# Designing a minibinder against a bacteriophage protein

The target is a bacteriophage protein from Pseudomonadota.

Target sequence: MHGAISLIPGVVRLRGFENDTHKTDVNGIPPHSVAMIVDGGDATEIAKTIALKKTPGSGTFGDTTINVRNHYGLSTPVRFSRPVDVPVYVELSITAFEGYTTLVGDRIKTAIAKYINTIVIGDNVYLARLYSPANLPGDEEGKTYDINSLKIGRSAHALAESNLKIAFNEAPVCNIDNINVVVT

Starting binder sequence: MRFTRSARRRRNRRVRRVRLRRFRDEDSGEYYYVLMLFFSPRDDGGHNRERYSDVFVLNEDELDEFIRELPDDSDLARLLDRELDRLRR

Folding the sequences together gives this model.
Amino acid sequence: MHGAISLIPGVVRLRGFENDTHKTDVNGIPPHSVAMIVDGGDATEIAKTIALKKTPGSGTFGDTTINVRNHYGLSTPVRFSRPVDVPVYVELSITAFEGYTTLVGDRIKTAIAKYINTIVIGDNVYLARLYSPANLPGDEEGKTYDINSLKIGRSAHALAESNLKIAFNEAPVCNIDNINVVVT
Amino acid sequence: MRFTRSARRRRNRRVRRVRLRRFRDEDSGEYYYVLMLFFSPRDDGGHNRERYSDVFVLNEDELDEFIRELPDDSDLARLLDRELDRLRR
Repeated sequence: MHGAISLIPGVVRLRGFENDTHKTDVNGIPPHSVAMIVDGGDATEIAKTIALKKTPGSGTFGDTTINVRNHYGLSTPVRFSRPVDVPVYVELSITAFEGYTTLVGDRIKTAIAKYINTIVIGDNVYLARLYSPANLPGDEEGKTYDINSLKIGRSAHALAESNLKIAFNEAPVCNIDNINVVVT
Repeated sequence: MRFTRSARRRRNRRVRRVRLRRFRDEDSGEYYYVLMLFFSPRDDGGHNRERYSDVFVLNEDELDEFIRELPDDSDLARLLDRELDRLRR
């Protein structure tokens, strides 16, 4: 199922959650049900793919409902969700050396944003893991500065050196305009 | 983690700073570390004139292995010991 949905044009991230228990789980997923959370892609193509690939007898859960015709021509509801976007703000403190320019700063922002925008839906933003893309590994321009510290938050006014919690139905997103590189 | 190659590269460069940051994964309760190694260019006009840094994200076992693979009496081992002492407070 995951692989098939990922091939749909426009799908950028997806995550599947299963509740194989007899009770509604902590995420609100009904018993014996799958919750697909899909960022991008055509809703009808997603629903058709879920219907084709899901385990027979399992339910579907989500805030998007698409009716898919079965073999008998009857409309059958298929449910999935779109993620709720969580904007991530980043402050990077660096010490700049000869060769550092604002173009290097732009490449750092691009690397951080790319990393955050590819974090799996429902996974936290772990502060420590941002140090690697921020260092521009394998890039000659990564040799023109030293990283002092990183801070992240849900707003520019709530930056901290702590992880950012992400709910199962949320996707972290980072616009490069929300990344501030502070040269000290 | 493949830090043996990094240890070999470090033999040829002067380490000027080590930073070790410790973070806790609240989901697992385990610690993980960001190890930053900052190197200087040589002053003698050699081919290694560029500043650079290596960044490692390590769990507890990987940090222990990194420490075990360091040459005794190296500047890197000394600087890392200072950072470890600071974190143990």

All structures and binding outcomes here are computed predictions, not measurements.

## The binder's strands and target A128, D146 and N163

Does V57P weaken or strengthen the binder's grip on the target? It greatly strengthens the predicted grip. In the binder's third strand, V57 rests against target A128, and proline keeps that contact while also reaching target R129. Elsewhere, binder D25 gains a hydrogen bond to target N163, binder D27 meets target K165, and binder F23 trades target A128 for E161.

Proline's ring restricts the backbone, so it may settle the strand in a way that also brings other parts of the binder closer. This variant becomes the parent, the best design so far, on which further changes are made and judged.

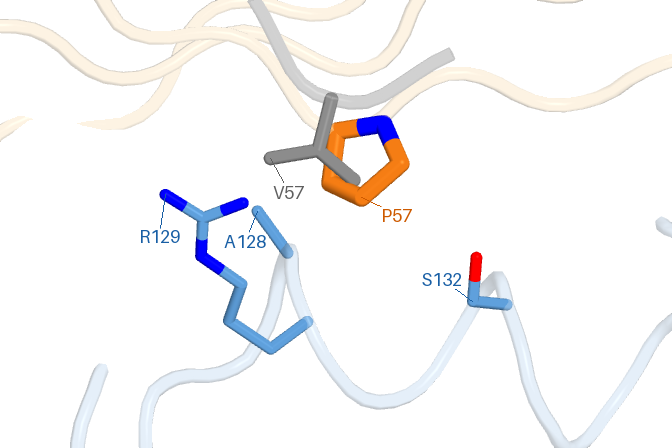
V57P is shown with the old side chain in gray, the new one in orange, and target A128, R129 and S132 in blue. These views use one predicted model apiece and draw its polar contacts as dashes; only those that persist from model to model count as bonds in the text.

Does F38Q improve the binder's affinity? No, predicted affinity holds steady. F38, in the binder's second strand, lies against target D146, which glutamine only grazes. Meanwhile, binder R19 gains a hydrogen bond to the backbone of target I147, and binder Y52 meets target D146. The aromatic ring may contribute little beside a charged group, or the new contacts may offset its loss. The parent stays.

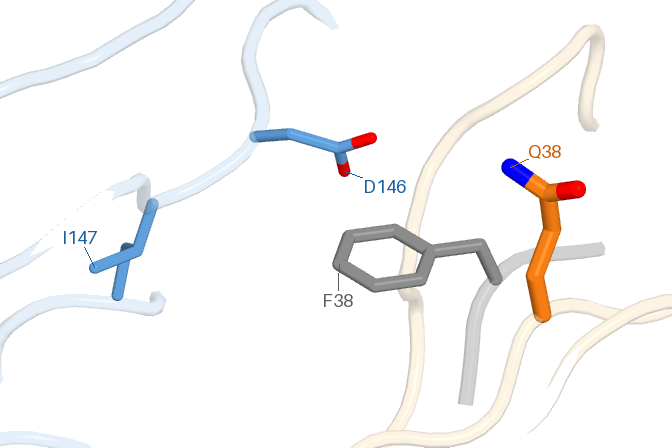
F38Q is shown with target D146 and I147.

Is the D25N variant a better binder than the parent? No, it is predicted to be a poorer one. In the binder's first strand, D25 forms a hydrogen bond with target N163, whereas asparagine only brushes target Y126 and N163. The side chains are similar in size, but a charged carboxylate generally accepts hydrogen bonds more strongly than a neutral amide, which may explain the loss. The change is dropped.

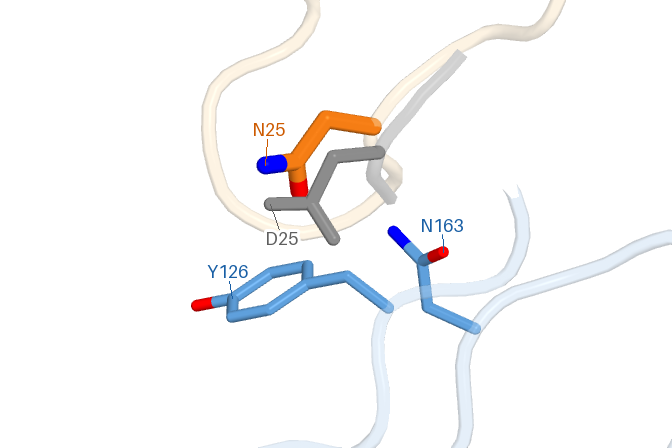
D25N is shown with target Y126 and N163.

Will Y32D let the binder engage the target more strongly? Yes, the modelled binding is stronger. Y32, in the binder's second strand, hardly reaches target A128, and aspartate makes only glancing contact with target Y126, A128 and N163. These contacts do not explain the gain. Binder F23 does newly meet target Y131, so removing the bulky tyrosine may let the neighboring strand sit better. The parent now carries V57P/Y32D.

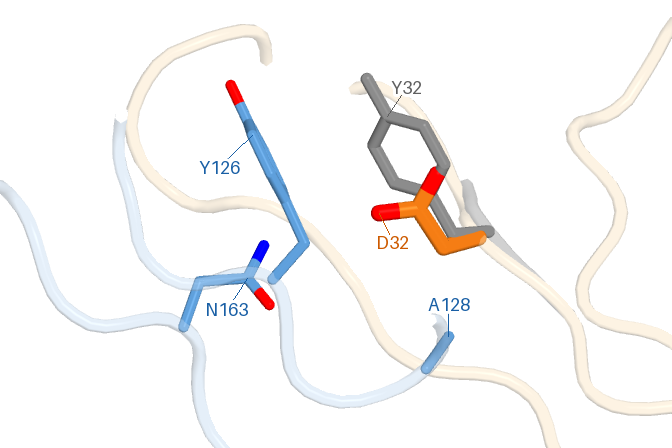
Y32D is shown with target Y126, A128 and N163.

## Around target Y131, D146 and E161

Does F23L loosen or tighten the grip? It loosens the predicted grip sharply. From the binder's first strand, F23 presses against target L127, Y131 and E161. Leucine touches target L127 and A128 but loses Y131 and E161, and a new hydrogen bond from binder R21 to the backbone of target N148 does not make up the difference. Being hydrophobic appears insufficient here, since the site seems to suit a broad, flat ring. The parent keeps F23.

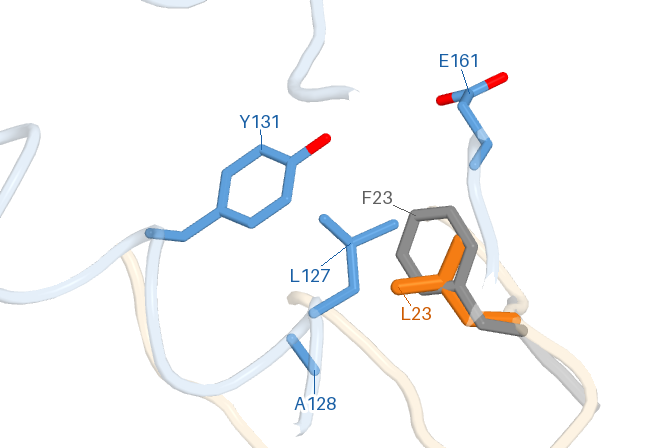
F23L is shown with target L127, A128, Y131 and E161.

Does F38Q improve affinity now that the parent carries Y32D? No, computed affinity stays level. Glutamine gives up the ring's contact with target D146 and finds no lasting partner. Nearby, binder Y52 leaves target K143 and forms a backbone hydrogen bond with target D146, binder S53 loses a hydrogen bond to that aspartate, and binder R51 meets target K143. Binder R21 also bonds to the backbone of target N148. These exchanges seem to balance, and the parent is unchanged.

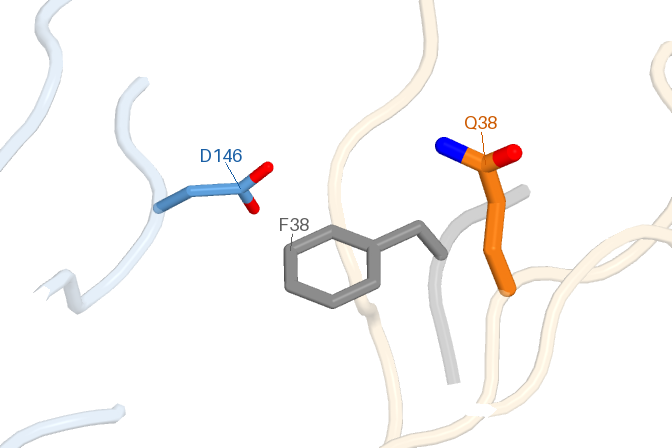
F38Q is shown with target D146.

Does the R19K/R21K variant bind better than the parent? No, they are predicted to be on par. Both changes lie in the binder's first strand. R19 has no stable contact in this parent, and lysine there just skims target N148. Binder K21 preserves the arginine's salt bridge to target E161, leans on target Y131, and adds hydrogen bonds to that tyrosine and the backbone of target N148. Binder M36 also meets target I147. The extra contacts bring no predicted benefit, so neither change is kept.

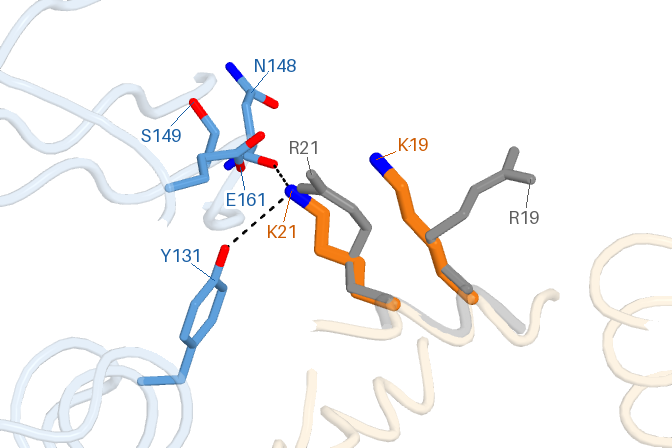
R19K/R21K is shown with target Y131, N148, S149 and E161.

## The binder's helices and first strand

Will A7R make the binder hold the target more firmly? No, it is expected to hold about as firmly. Position 7 is in the binder's first helix, where neither alanine nor arginine makes lasting contact with the target, so the added charge presumably has no partner across the interface. Binder S53 loses a hydrogen bond to target D146 at no evident cost. The change is set aside.

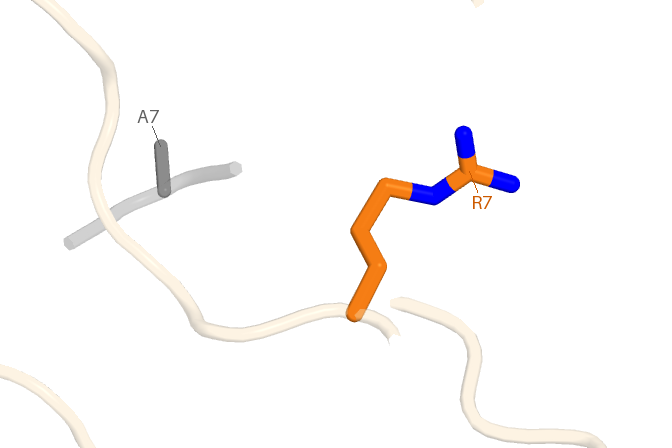
A7R is shown with the old binder laid onto the new pose and no target residue close enough to draw.

Does R21K alone weaken or strengthen the grip? Neither, as the predicted grip is essentially unchanged. Lysine again keeps the salt bridge to target E161, while resting against target Y131 and bonding to the backbone of target N148. Binder M36 gains contact with target I147, and binder P57 loses contact with target S132. Either positive side chain seems able to serve beside the glutamate. The parent retains R21.

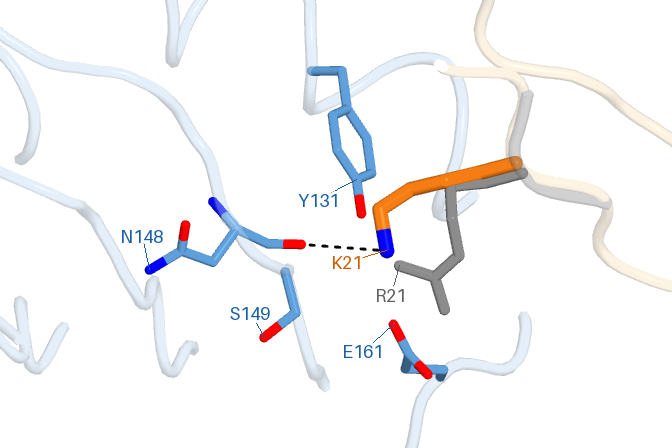
R21K is shown with target Y131, N148, S149 and E161.

Does E50R raise affinity? No, predicted affinity is steady. In the binder's second helix, E50 forms a salt bridge with target K143 but also lies near the like charge of target E140. Arginine pairs with target E140 instead and lies along target K143 and T144. With both charges on this patch, the reversal probably swaps one mix of attraction and repulsion for another. It is not carried forward.

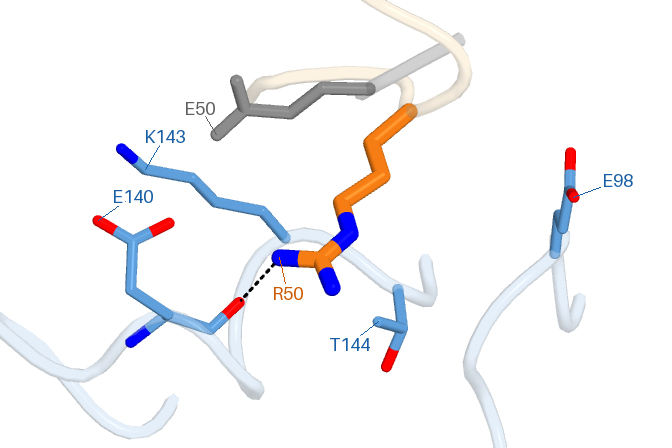
E50R is shown with target E98, E140, K143 and T144.

Is the E50H variant a better binder than the parent? No, the two are modelled as about equal. Histidine makes no persistent target contact, giving up both the salt bridge to target K143 and the close approach to target E140. Binder S53 also loses a hydrogen bond to target D146. Since glutamate, arginine and histidine fare alike, binder position 50 appears to contribute little overall. The parent stays.

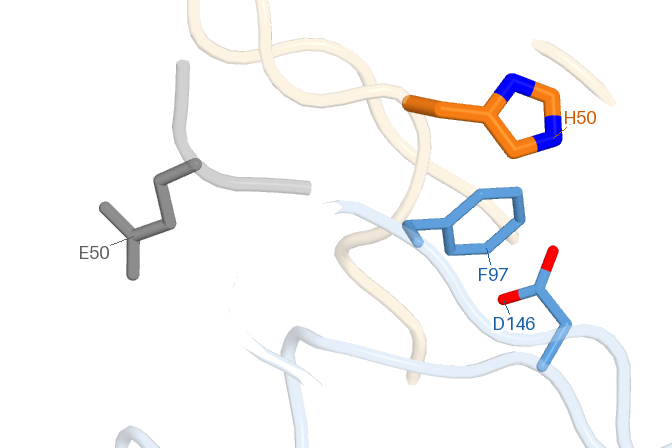
E50H is shown with target F97 and D146, with the old binder laid onto the new pose.

## Binder positions 23 to 25 and their surroundings

Will F23K let the binder engage more strongly? No, predicted binding is far weaker. The ring's contacts with target L127, Y131 and E161 disappear, and the binder takes a different pose in which lysine bonds to the backbone of target G57. A flexible, charged side chain is probably a poor match for the nonpolar surface that phenylalanine covers. Together with F23L, this suggests that the ring anchors the interface. The change is dropped.

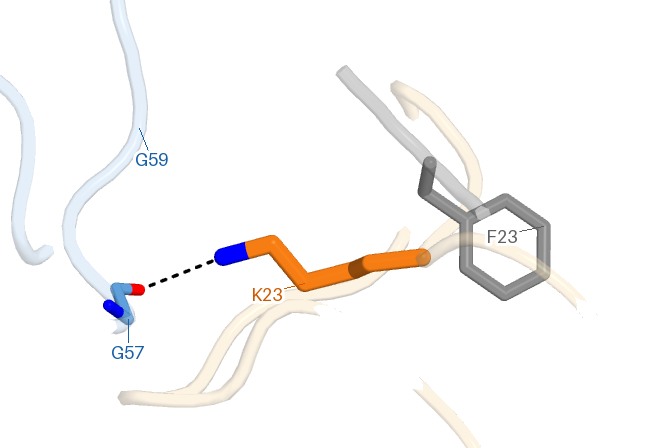
F23K is shown with target G57 and G59, with the old binder laid onto the new pose.

Does R24F/F38Q improve affinity? Yes, predicted affinity improves. In the binder's first strand, R24 has no regular target partner, and phenylalanine there lightly touches target N163. At binder position 38, close contact with target D146 fades to a graze. Elsewhere, binder R19 gains a salt bridge to target D146 and a hydrogen bond to the backbone of target I147, while binder F23 adds target A128.

F38Q alone is neutral on this same parent, which points to R24F or to the pairing, but no variant tests R24F alone. Both changes join the parent.

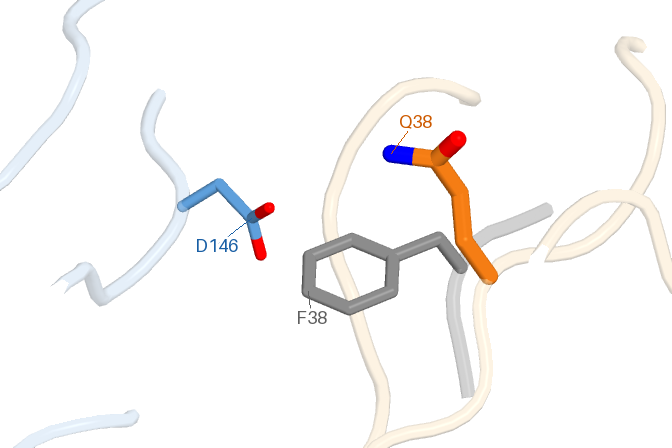
F38Q is shown beside target D146.

Does the D25N/L84E variant bind better than the parent? No, it is predicted to bind more poorly. Binder N25 lies against target Y126 in place of the aspartate's hydrogen bond to target N163. Position 84, in the binder's fourth helix, has no sustained target contact before or after. Binder D27 gains a hydrogen bond to target Y126, but binder R19 loses its salt bridge to target D146, and binder N48 its bond to the backbone of target E98.

The drop agrees with the earlier D25N result, although an effect of L84E on the fold cannot be excluded. Neither change is kept.

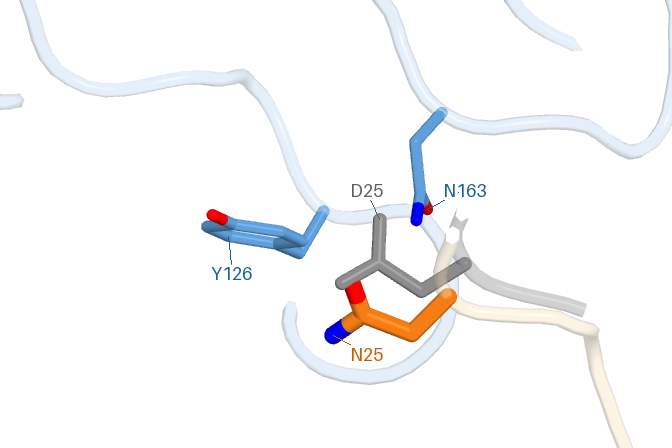
D25N is shown beside target Y126 and N163.

Does F23L weaken or strengthen the grip with R24F/F38Q in place? It weakens the computed grip, though less severely than before. Leucine retains target L127 and A128 but again misses Y131 and E161. Binder R21 gains contact with target Y131 and S149, while binder R19 loses its links to target D146 and I147, and binder M36 parts from target I147. The smaller side chain again seems unable to span the site, and the parent stays.

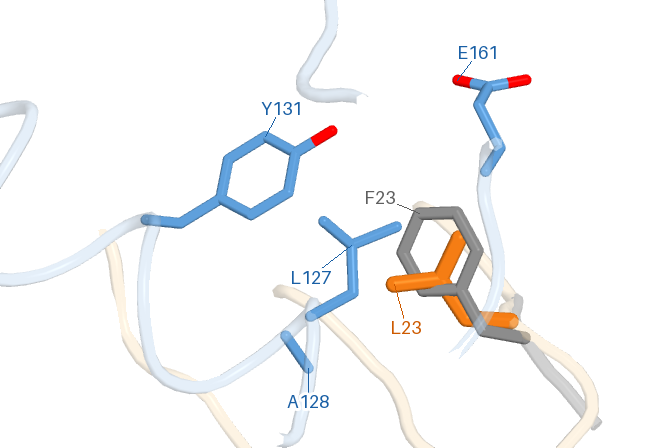
F23L is shown beside target L127, A128, Y131 and E161.

## The whole interface

The best design overall carries R24F/Y32D/F38Q/V57P. It is predicted to bind far better than the start, with a confidently modelled interface.

Final binder sequence: MRFTRSARRRRNRRVRRVRLRRFFDEDSGEYDYVLMLQFSPRDDGGHNRERYSDVFPLNEDELDEFIRELPDDSDLARLLDRELDRLRR

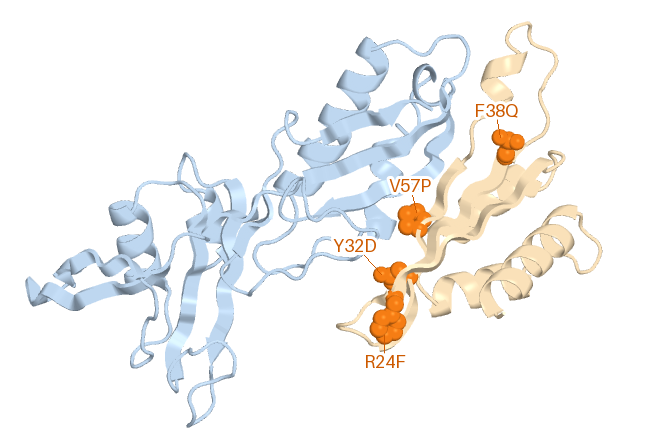
The final complex is shown with the target in pale blue, the binder in pale orange, and the side chains that differ from the start as orange spheres.

The predictions favor binder strands that cover target L127, A128 and Y131 with nonpolar side chains. The clearest preferences are phenylalanine at binder position 23, spanning that patch as far as target E161, and proline at binder position 57, against target A128, R129 and S132. Binder V34, M36 and V55 also lie against target Y131, although no variant tests them.

Around this center, the predictions favor aspartate at binder position 25 to bond with target N163, aspartate over tyrosine at binder position 32, and the R24F/F38Q pair. Arginine and lysine serve equally at binder position 21 opposite target E161, and binder positions 7 and 50 are indifferent to the changes tried. The changes to avoid, by these predictions, are replacing the ring of binder F23 with leucine or lysine and turning binder D25 into a neutral amide.